Client: A tryptophan sits in a loop of my target, an MBL fold metallo-hydrolase from Actinomycetota. My 81-residue helical minibinder is modelled against that site.

Target: MARRDRRHPENVAGDWFVDDRCIGCGGSVSLAPTLFGPASDGEHFVMTRQPATEGEILQAQLAAEVCPSRSIGTESGVTWRRHHPLEITPGTWRTGSNSPGTAGGNAFLVQRAEGNLLVDAPRFTPSLCAWMESLGGITTILLTHRDDVGDAERYADAFGSQVVIHAADAEAAPFAGRILRGVETCEVAVGVLAIPTPGHTEGHVMYLNDDGTLFTGDSLGWDPYRHDLGAEPSVCWYSWPAQVGSLQRLDGFNFARVVPTHGTMSPTLEPGDMRRRLQALVARLQRDLADE

Starting binder: DDDDDEEYDELMQHLLEMMIREMARNVKNPADRERVAELLERLRDGGDLTPEEEEFLGARFGPPFALFIRYVRLYQRFRAR

Predicted structure:
């Protein structure tokens, strides 16, 4: 619960606030870029505008629900019917219950006749597990990389799921039964491609569903201020040049939306428009690397 | 309350340990890797680095090191309260 006695001094006046336990992960801005913004300390996010419309109140509530430090709340102590698990596109759900073990990373359930997928993993809770069971359980858990494993093992045990991870990151998931190798694209389920994208970690993998959804882990997202694709070198642990090269290789794939584990989901775009934006991003990042 | 503070401590400890592990993991020279881990652990634990040690980490890692420092400062502020 957000702490009134720790309210950040730079919140605008009003009922909604961010406390000083904010870790600057960007979850608030990712869901509500018109309500949250950076504090002058460069470390916290704060309320920059109080929500007024029903849509803005919804965005603030969603931000509070995904906050990994539970730093977003109200002076009034308002409560609401929880929105997560939230259907973000037909058949694809953001689970909520974000794990501290993943620094608040999102996880996604993809409903499929061939068996449901879970992309990365939320905190294990009985209620979320029951919700997944009500949809038919989880056939396959797709891990994007070593840092976002979370409670994947507990969900795998509950549903007998096959767990997929890349060999270079596999020590983080010794329970994984399917180990991807190299940089070659492979099919991990009917209509679902695993695309190795080393950079953020050596074993980073993106997953492309045949509905045009690209689950990008921590290697590609949407910048809600620029209204365009973005990628951040500050969270690139293995190799930034490799990450830029991996983004360049995405040019060989058609996708309509980018769904990151941390950060903002893109709007749904025509694949040609998405490709042009990706090409422009890669060109900019390659120039930045050359100018080092 | 106490449960909220304990959860925040676990989150911050996990994040700092993950960053140290990730930065050290990709250093090929074993002596440099050990030195990187020791310096980052010193910062996590509230210690200081010399300007040469800071330059060594900053030149090697760049933005990831700046991010690590930000999280160390966040955690130090939380614990001081």
């Amino acid at each position: 619960m957000a702490r009134r006695d720790r309210r950040h001094p730079e919140n605008v006046a009003g009922d909604w606030f961010v406390d000083d336990r904010c870790i600057g992960c960007g979850g608030s801005v990712s869901l509500a870029p018109t309500l949250f913004g950076p504090a002058s300390d460069g470390e916290h996010f704060v309320m920059t505008r109080q929500p007024a419309t029903e849509g803005e109140i919804l965005q603030a509530q969603l931000a509070a629900e995904v906050c990994p430090s539970r730093s977003i709340g109200t002076e009034s102590g308002v409560t609401w019917r929880r929105h997560h698990p939230l259907e973000i596109t037909p058949g694809t759900w953001r689970t909520g219950s974000n794990s501290p073990g993943t620094a608040g990373g999102n996880a996604f359930l993809v409903q499929r006749a061939e068996g449901n997928l879970l992309v990365d993993a939320p905190r294990f809770t009985p209620s979320l597990c029951a919700w997944m069971e009500s949809l038919g359980g989880i056939t396959t858990i797709l891990l994007t990389h070593r840092d976002d494993v979370g409670d994947a093992e507990r969900y795998a045990d509950a549903f007998g799921s096959q767990v997929v991870i890349h060999a270079a990151d596999a020590e983080a998931a010794p329970f994984a039964g399917r180990i991807l190798r190299g940089v070659e694209t492979c099919e991990v389920a009917v209509g679902v491609l695993a695309i190795p994208t080393p950079g953020h970690t050596e074993g980073h993998v993106m997953y492309l569903n045949d509905d045009g959804t690209l689950f990008t882990g921590d290697s590609l997202g949407w910048d809600p201020y620029r209204h365009d694709l973005g990628a951040e070198p500050s969270v690139c642990w293995y190799s930034w040049p490799a990450q830029v090269g991996s983004l360049q290789r995405l040019d060989g794939f058609n996708f309509a939306r980018v769904v990151p584990t941390h950060g903002t989901m893109s709007p749904t775009l025509e694949p040609g428009d998405m490709r042009r934006r990706l090409q422009a991003l890669v060109a900019r990042l390659q120039r930045d690397l050359a100018d080092e | 309350d106490d449960d909220d503070d304990e959860e925040y401590d676990e989150l911050m400890q996990h994040l700092l340990e993950m960053m140290i592990r990730e930065m050290a993991r990709n250093v090929k020279n074993p002596a440099d890797r050990e030195r990187v881990a020791e310096l980052l652990e010193r910062l996590r634990d509230g210690g200081d680095l010399t300007p040469e040690e800071e330059e060594f980490l900053g030149a090697r890692f760049g933005p990831p090191f700046a991010l690590f420092i930000r999280y160390v400062r966040l955690y130090q502020r939380f614990r001081a309260r």

Consultant: That is the target's Trp237, which the binder's first and fourth helices both reach. All structures and binding outcomes here are computed, not measured.

Client: What do E22D and L74I do?

Consultant: Predicted affinity increases, and this design becomes the template. In helix 1, the shorter Asp22 keeps the salt bridge to target Arg146 but stops packing against it and the like-charged Asp147, perhaps easing repulsion. In helix 4, Ile74 retains target Ile23 and Glu43 while releasing His44. Either change could be responsible.

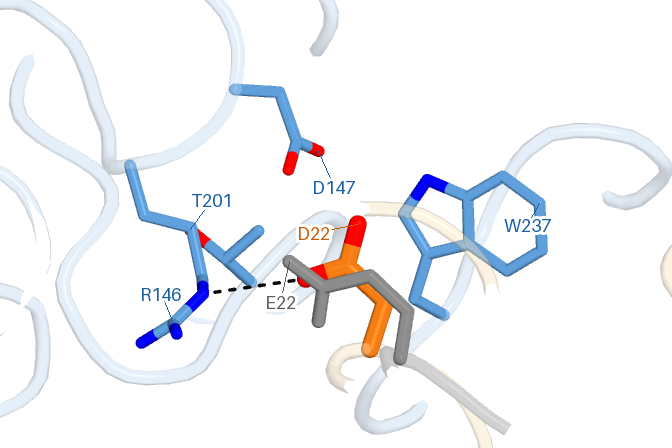
E22D near target Arg146, Asp147 and Trp237, with the old side chain gray, the new one orange and target residues blue. The close-ups each come from a single predicted structure, whose polar contacts are dashed; the discussion ignores those that don't recur across predictions.

Client: And L11M with M23L?

Consultant: Predicted affinity is essentially unchanged, so the template stays. Met11 keeps target Pro100 and trades Gly101 for Ile23, while Leu23 covers Trp237 as methionine does. Both helix 1 positions seem to tolerate a similar hydrophobic residue.

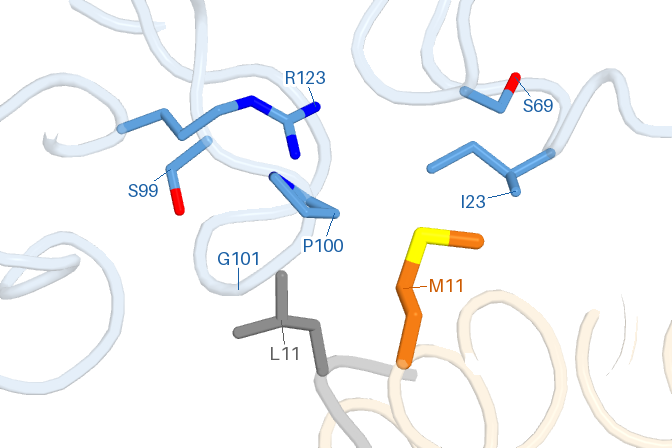
L11M beside target Ile23, Pro100 and Gly101.

Client: What about M12Y, L15I, D22T and F78L?

Consultant: That design is predicted to bind far more weakly, with no reliable placement on the target. Threonine cannot reproduce Asp22's salt bridge, and tyrosine may crowd the spot where Met12 meets target Ile23 and Pro100. Neither explanation is isolated.

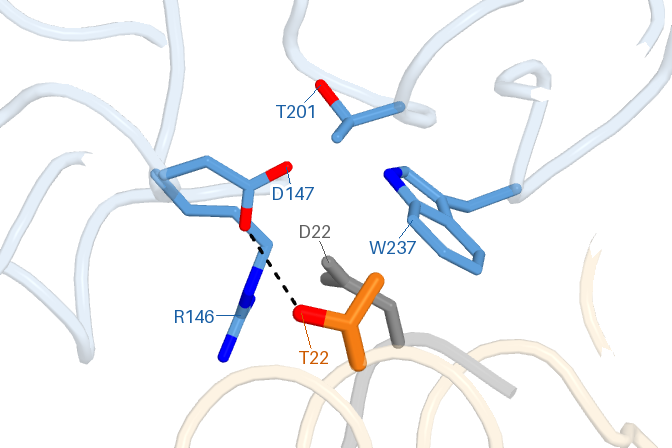
D22T with target Arg146, Asp147 and Trp237.

Client: L15F and R21D?

Consultant: They are computed to be neutral, and neither is kept. Phe15 rests on target Gly101 and Ala103, just like leucine. Binder Asp21 turns repulsion from target Arg146 into a salt bridge, but lies near the negative Glu171, which may offset the gain.

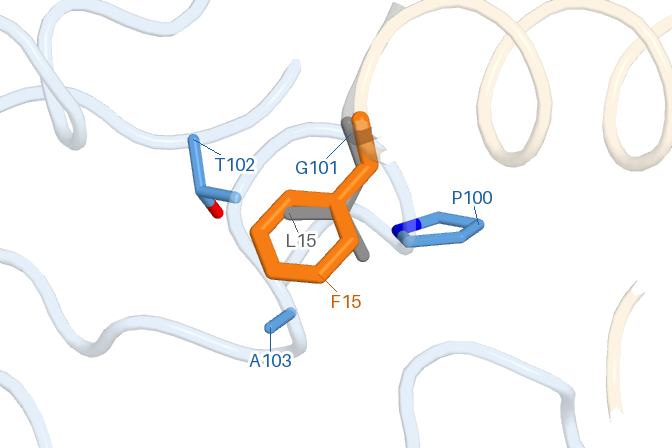
L15F beside target Gly101 and Ala103.

Client: How about L15N, R21H, L67Y and Y71F?

Consultant: The combination underperforms in silico. Polar Asn15 loses target Ala103, and His21 only grazes Arg146. In helix 4, Tyr67 adds target Val235 to its Trp237 contact and Phe71 settles against Ile23. The lost hydrophobic packing at position 15 may outweigh those additions.

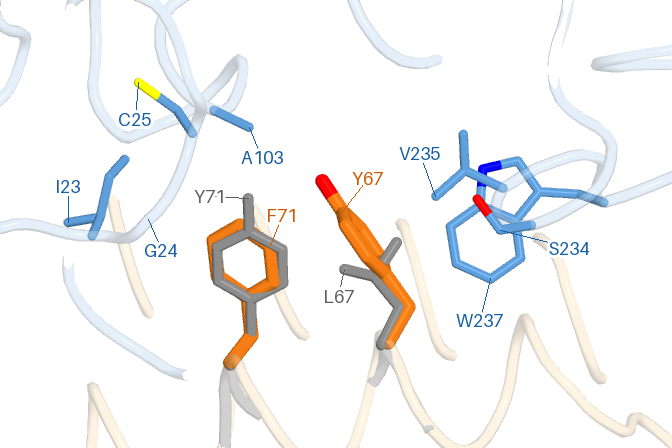
L67Y and Y71F with target Ile23, Val235 and Trp237.

Client: L11M, L15I, N26Y and R44L?

Consultant: These are expected to enhance affinity, and all enter the template. Asn26 touches target Tyr238 and hydrogen-bonds to Trp237's backbone; the larger Tyr26 packs against both rings and Glu202, bonding to Glu202's backbone instead. Met11 lies on target Pro68, Ser69 and Pro100, Ile15 keeps Ala103, and position 44 in helix 2 has no lasting target contact either way. The aromatic packing is a plausible contributor, though the credit cannot be divided.

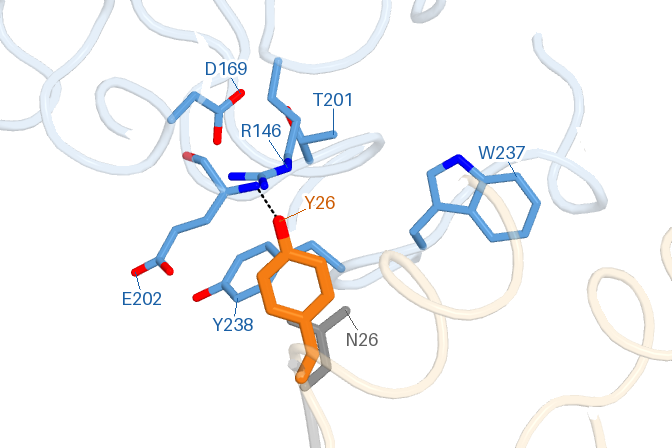
N26Y among target Glu202, Trp237 and Tyr238.

Client: What happens with R70K and Y71H?

Consultant: Predicted affinity holds level, as does the template. Binder Lys70 stays against target Glu43, moving arginine's backbone hydrogen bond from Gly24 to Gly42. His71 replaces packing on target Ile23 with a bond to its backbone. These look like even trades.

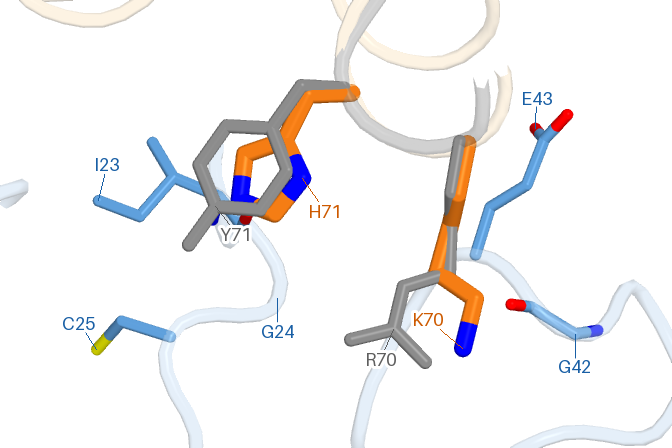
R70K and Y71H near target Ile23, Gly24, Gly42 and Glu43.

Client: And R70K with L40M?

Consultant: The pair makes no real difference in silico and is left out. Position 40, in helix 2, has no steady contact with the target. Lys70 loses the bond to target Gly24 but remains beside Glu43, suggesting that bond is dispensable.

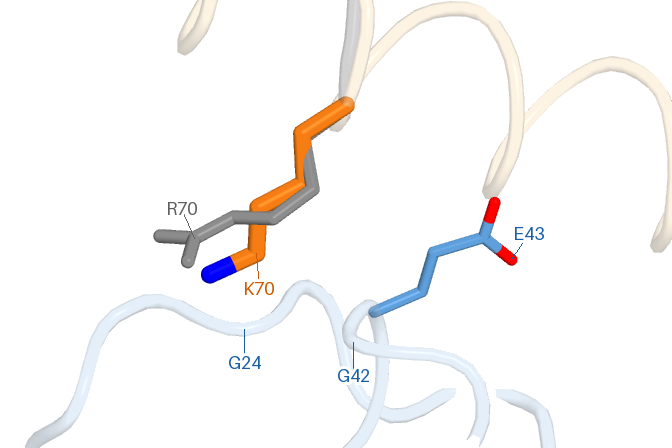
R70K beside target Gly24 and Glu43.

Client: Y8S, M19I, P64L and L67Q?

Consultant: Predicted affinity decreases sharply, and no trustworthy pose emerges. In the template, Tyr8 covers target Arg21, Ile23 and Ser69, while Met19, Pro64 and Leu67 gather around Ser234 and Trp237. Disturbing both patches at once may remove too much fitted surface.

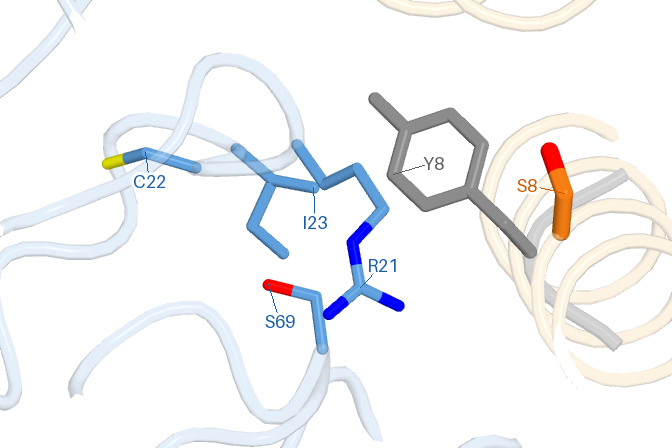
Y8S, laid onto the template's pose, near target Arg21, Ile23 and Ser69.

Client: What of H14M and I74Y?

Consultant: They are computed to be unfavorable. Met14, in helix 1, still touches target Gly101 but cannot make histidine's hydrogen bond to its backbone. Tyr74 gains a bond to target His44 and gives up Ile23. Either loss could matter.

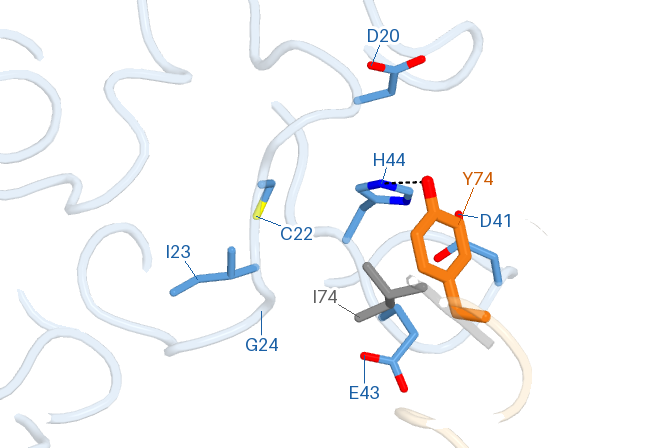
I74Y with target Ile23, Glu43 and His44.

Client: E7Q and D22V?

Consultant: These are expected to reduce affinity greatly. Glu7, in helix 1, forms salt bridges with target Arg70 and Arg123; Gln7 only hydrogen-bonds to that Arg70. Val22 still packs against target Trp237 but loses the hydrogen bond to it and the salt bridge to Arg146. Removing acids that face arginines is the likely cost.

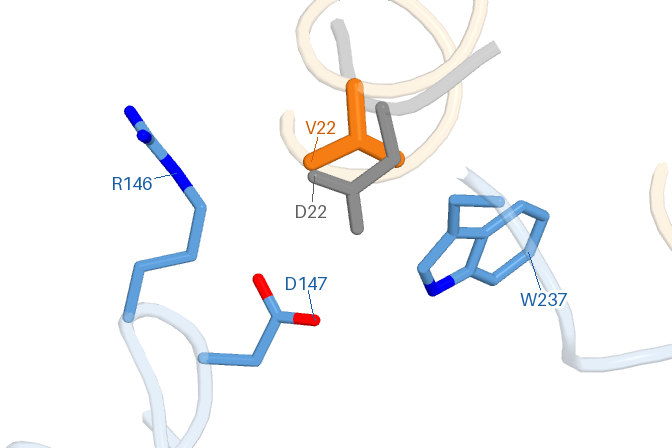
D22V near target Arg146, Asp147 and Trp237.

Client: D22N, Y26H, R77V and F78P?

Consultant: The design underperforms severely in silico, without a dependable pose. Asn22 lacks the charge to pair with target Arg146, and His26 offers a smaller ring. Val77 cannot replace arginine's salt bridges to target Asp41 and Glu43, and Pro78 may distort helix 4. Their separate effects are unknown.

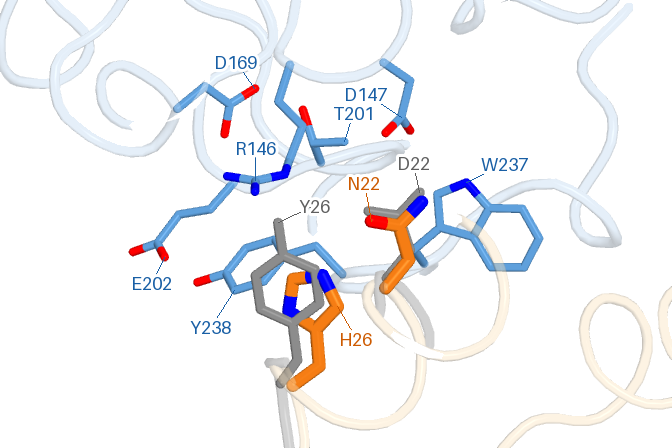
Y26H and D22N, laid onto the template's pose, near target Arg146, Glu202, Trp237 and Tyr238.

Client: R21D with L67F?

Consultant: This design is predicted to bind more tightly and becomes the template. Binder Arg21 has no steady partner, whereas Asp21 forms a salt bridge with target Arg146. Phe67 extends leucine's packing from target Ser234 to Val235. Since R21D with L15F is neutral on an earlier template, the gain may depend on the phenylalanine at 67 or on the surrounding changes.

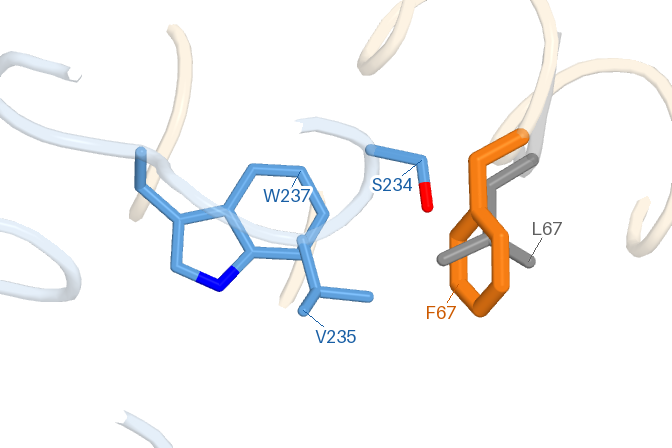
L67F beside target Ser234, Val235 and Trp237.

Client: D4E and R70K?

Consultant: Predicted affinity barely moves, so the template stands. Near the start of helix 1, Glu4 switches aspartate's salt bridge from target Arg3 to target Arg21, apparently an equal exchange. Lys70 touches target Glu43 as arginine does.

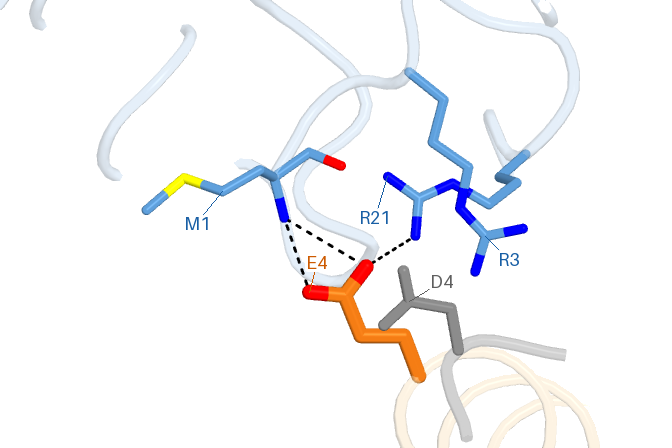
D4E near target Arg3 and Arg21.

Client: Which design is best overall?

Consultant: The one carrying L11M, L15I, R21D, E22D, N26Y, R44L, L67F and L74I. It is predicted to bind far more tightly than the start, with a confidently modelled interface.

Final binder: DDDDDEEYDEMMQHILEMMIDDMARYVKNPADRERVAELLERLLDGGDLTPEEEEFLGARFGPPFAFFIRYVRIYQRFRAR

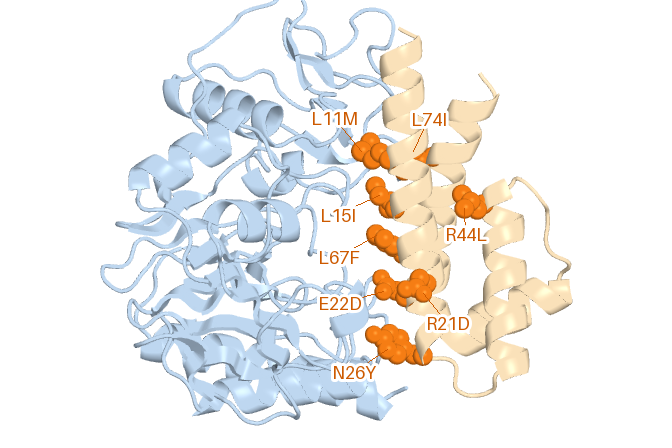
The final complex, with the target pale blue, the binder pale orange and side chains differing from the start as orange spheres.

Client: So what does this target want?

Consultant: The predictions favor acids facing its arginines: binder Glu7 toward target Arg70, and binder Asp21 and Asp22 toward Arg146. Around target Trp237 and its loop, they favor hydrophobic packing from Met19, methionine or leucine at 23, Tyr26, Pro64 and Phe67. Along target Ile23 and Pro100 through Ala103, they favor Tyr8, hydrophobic side chains at 11, 12 and 15, and a hydrogen-bonding His14. Target Glu43 is met by binder Ile74, Arg77 and either arginine or lysine at 70.

Every design with a neutral residue at 22 is predicted to bind far more weakly, so avoid that. Be wary too of neutralizing Glu7, shrinking Tyr8, making position 15 polar or enlarging Ile74, although each of these warnings comes from changes made in combination.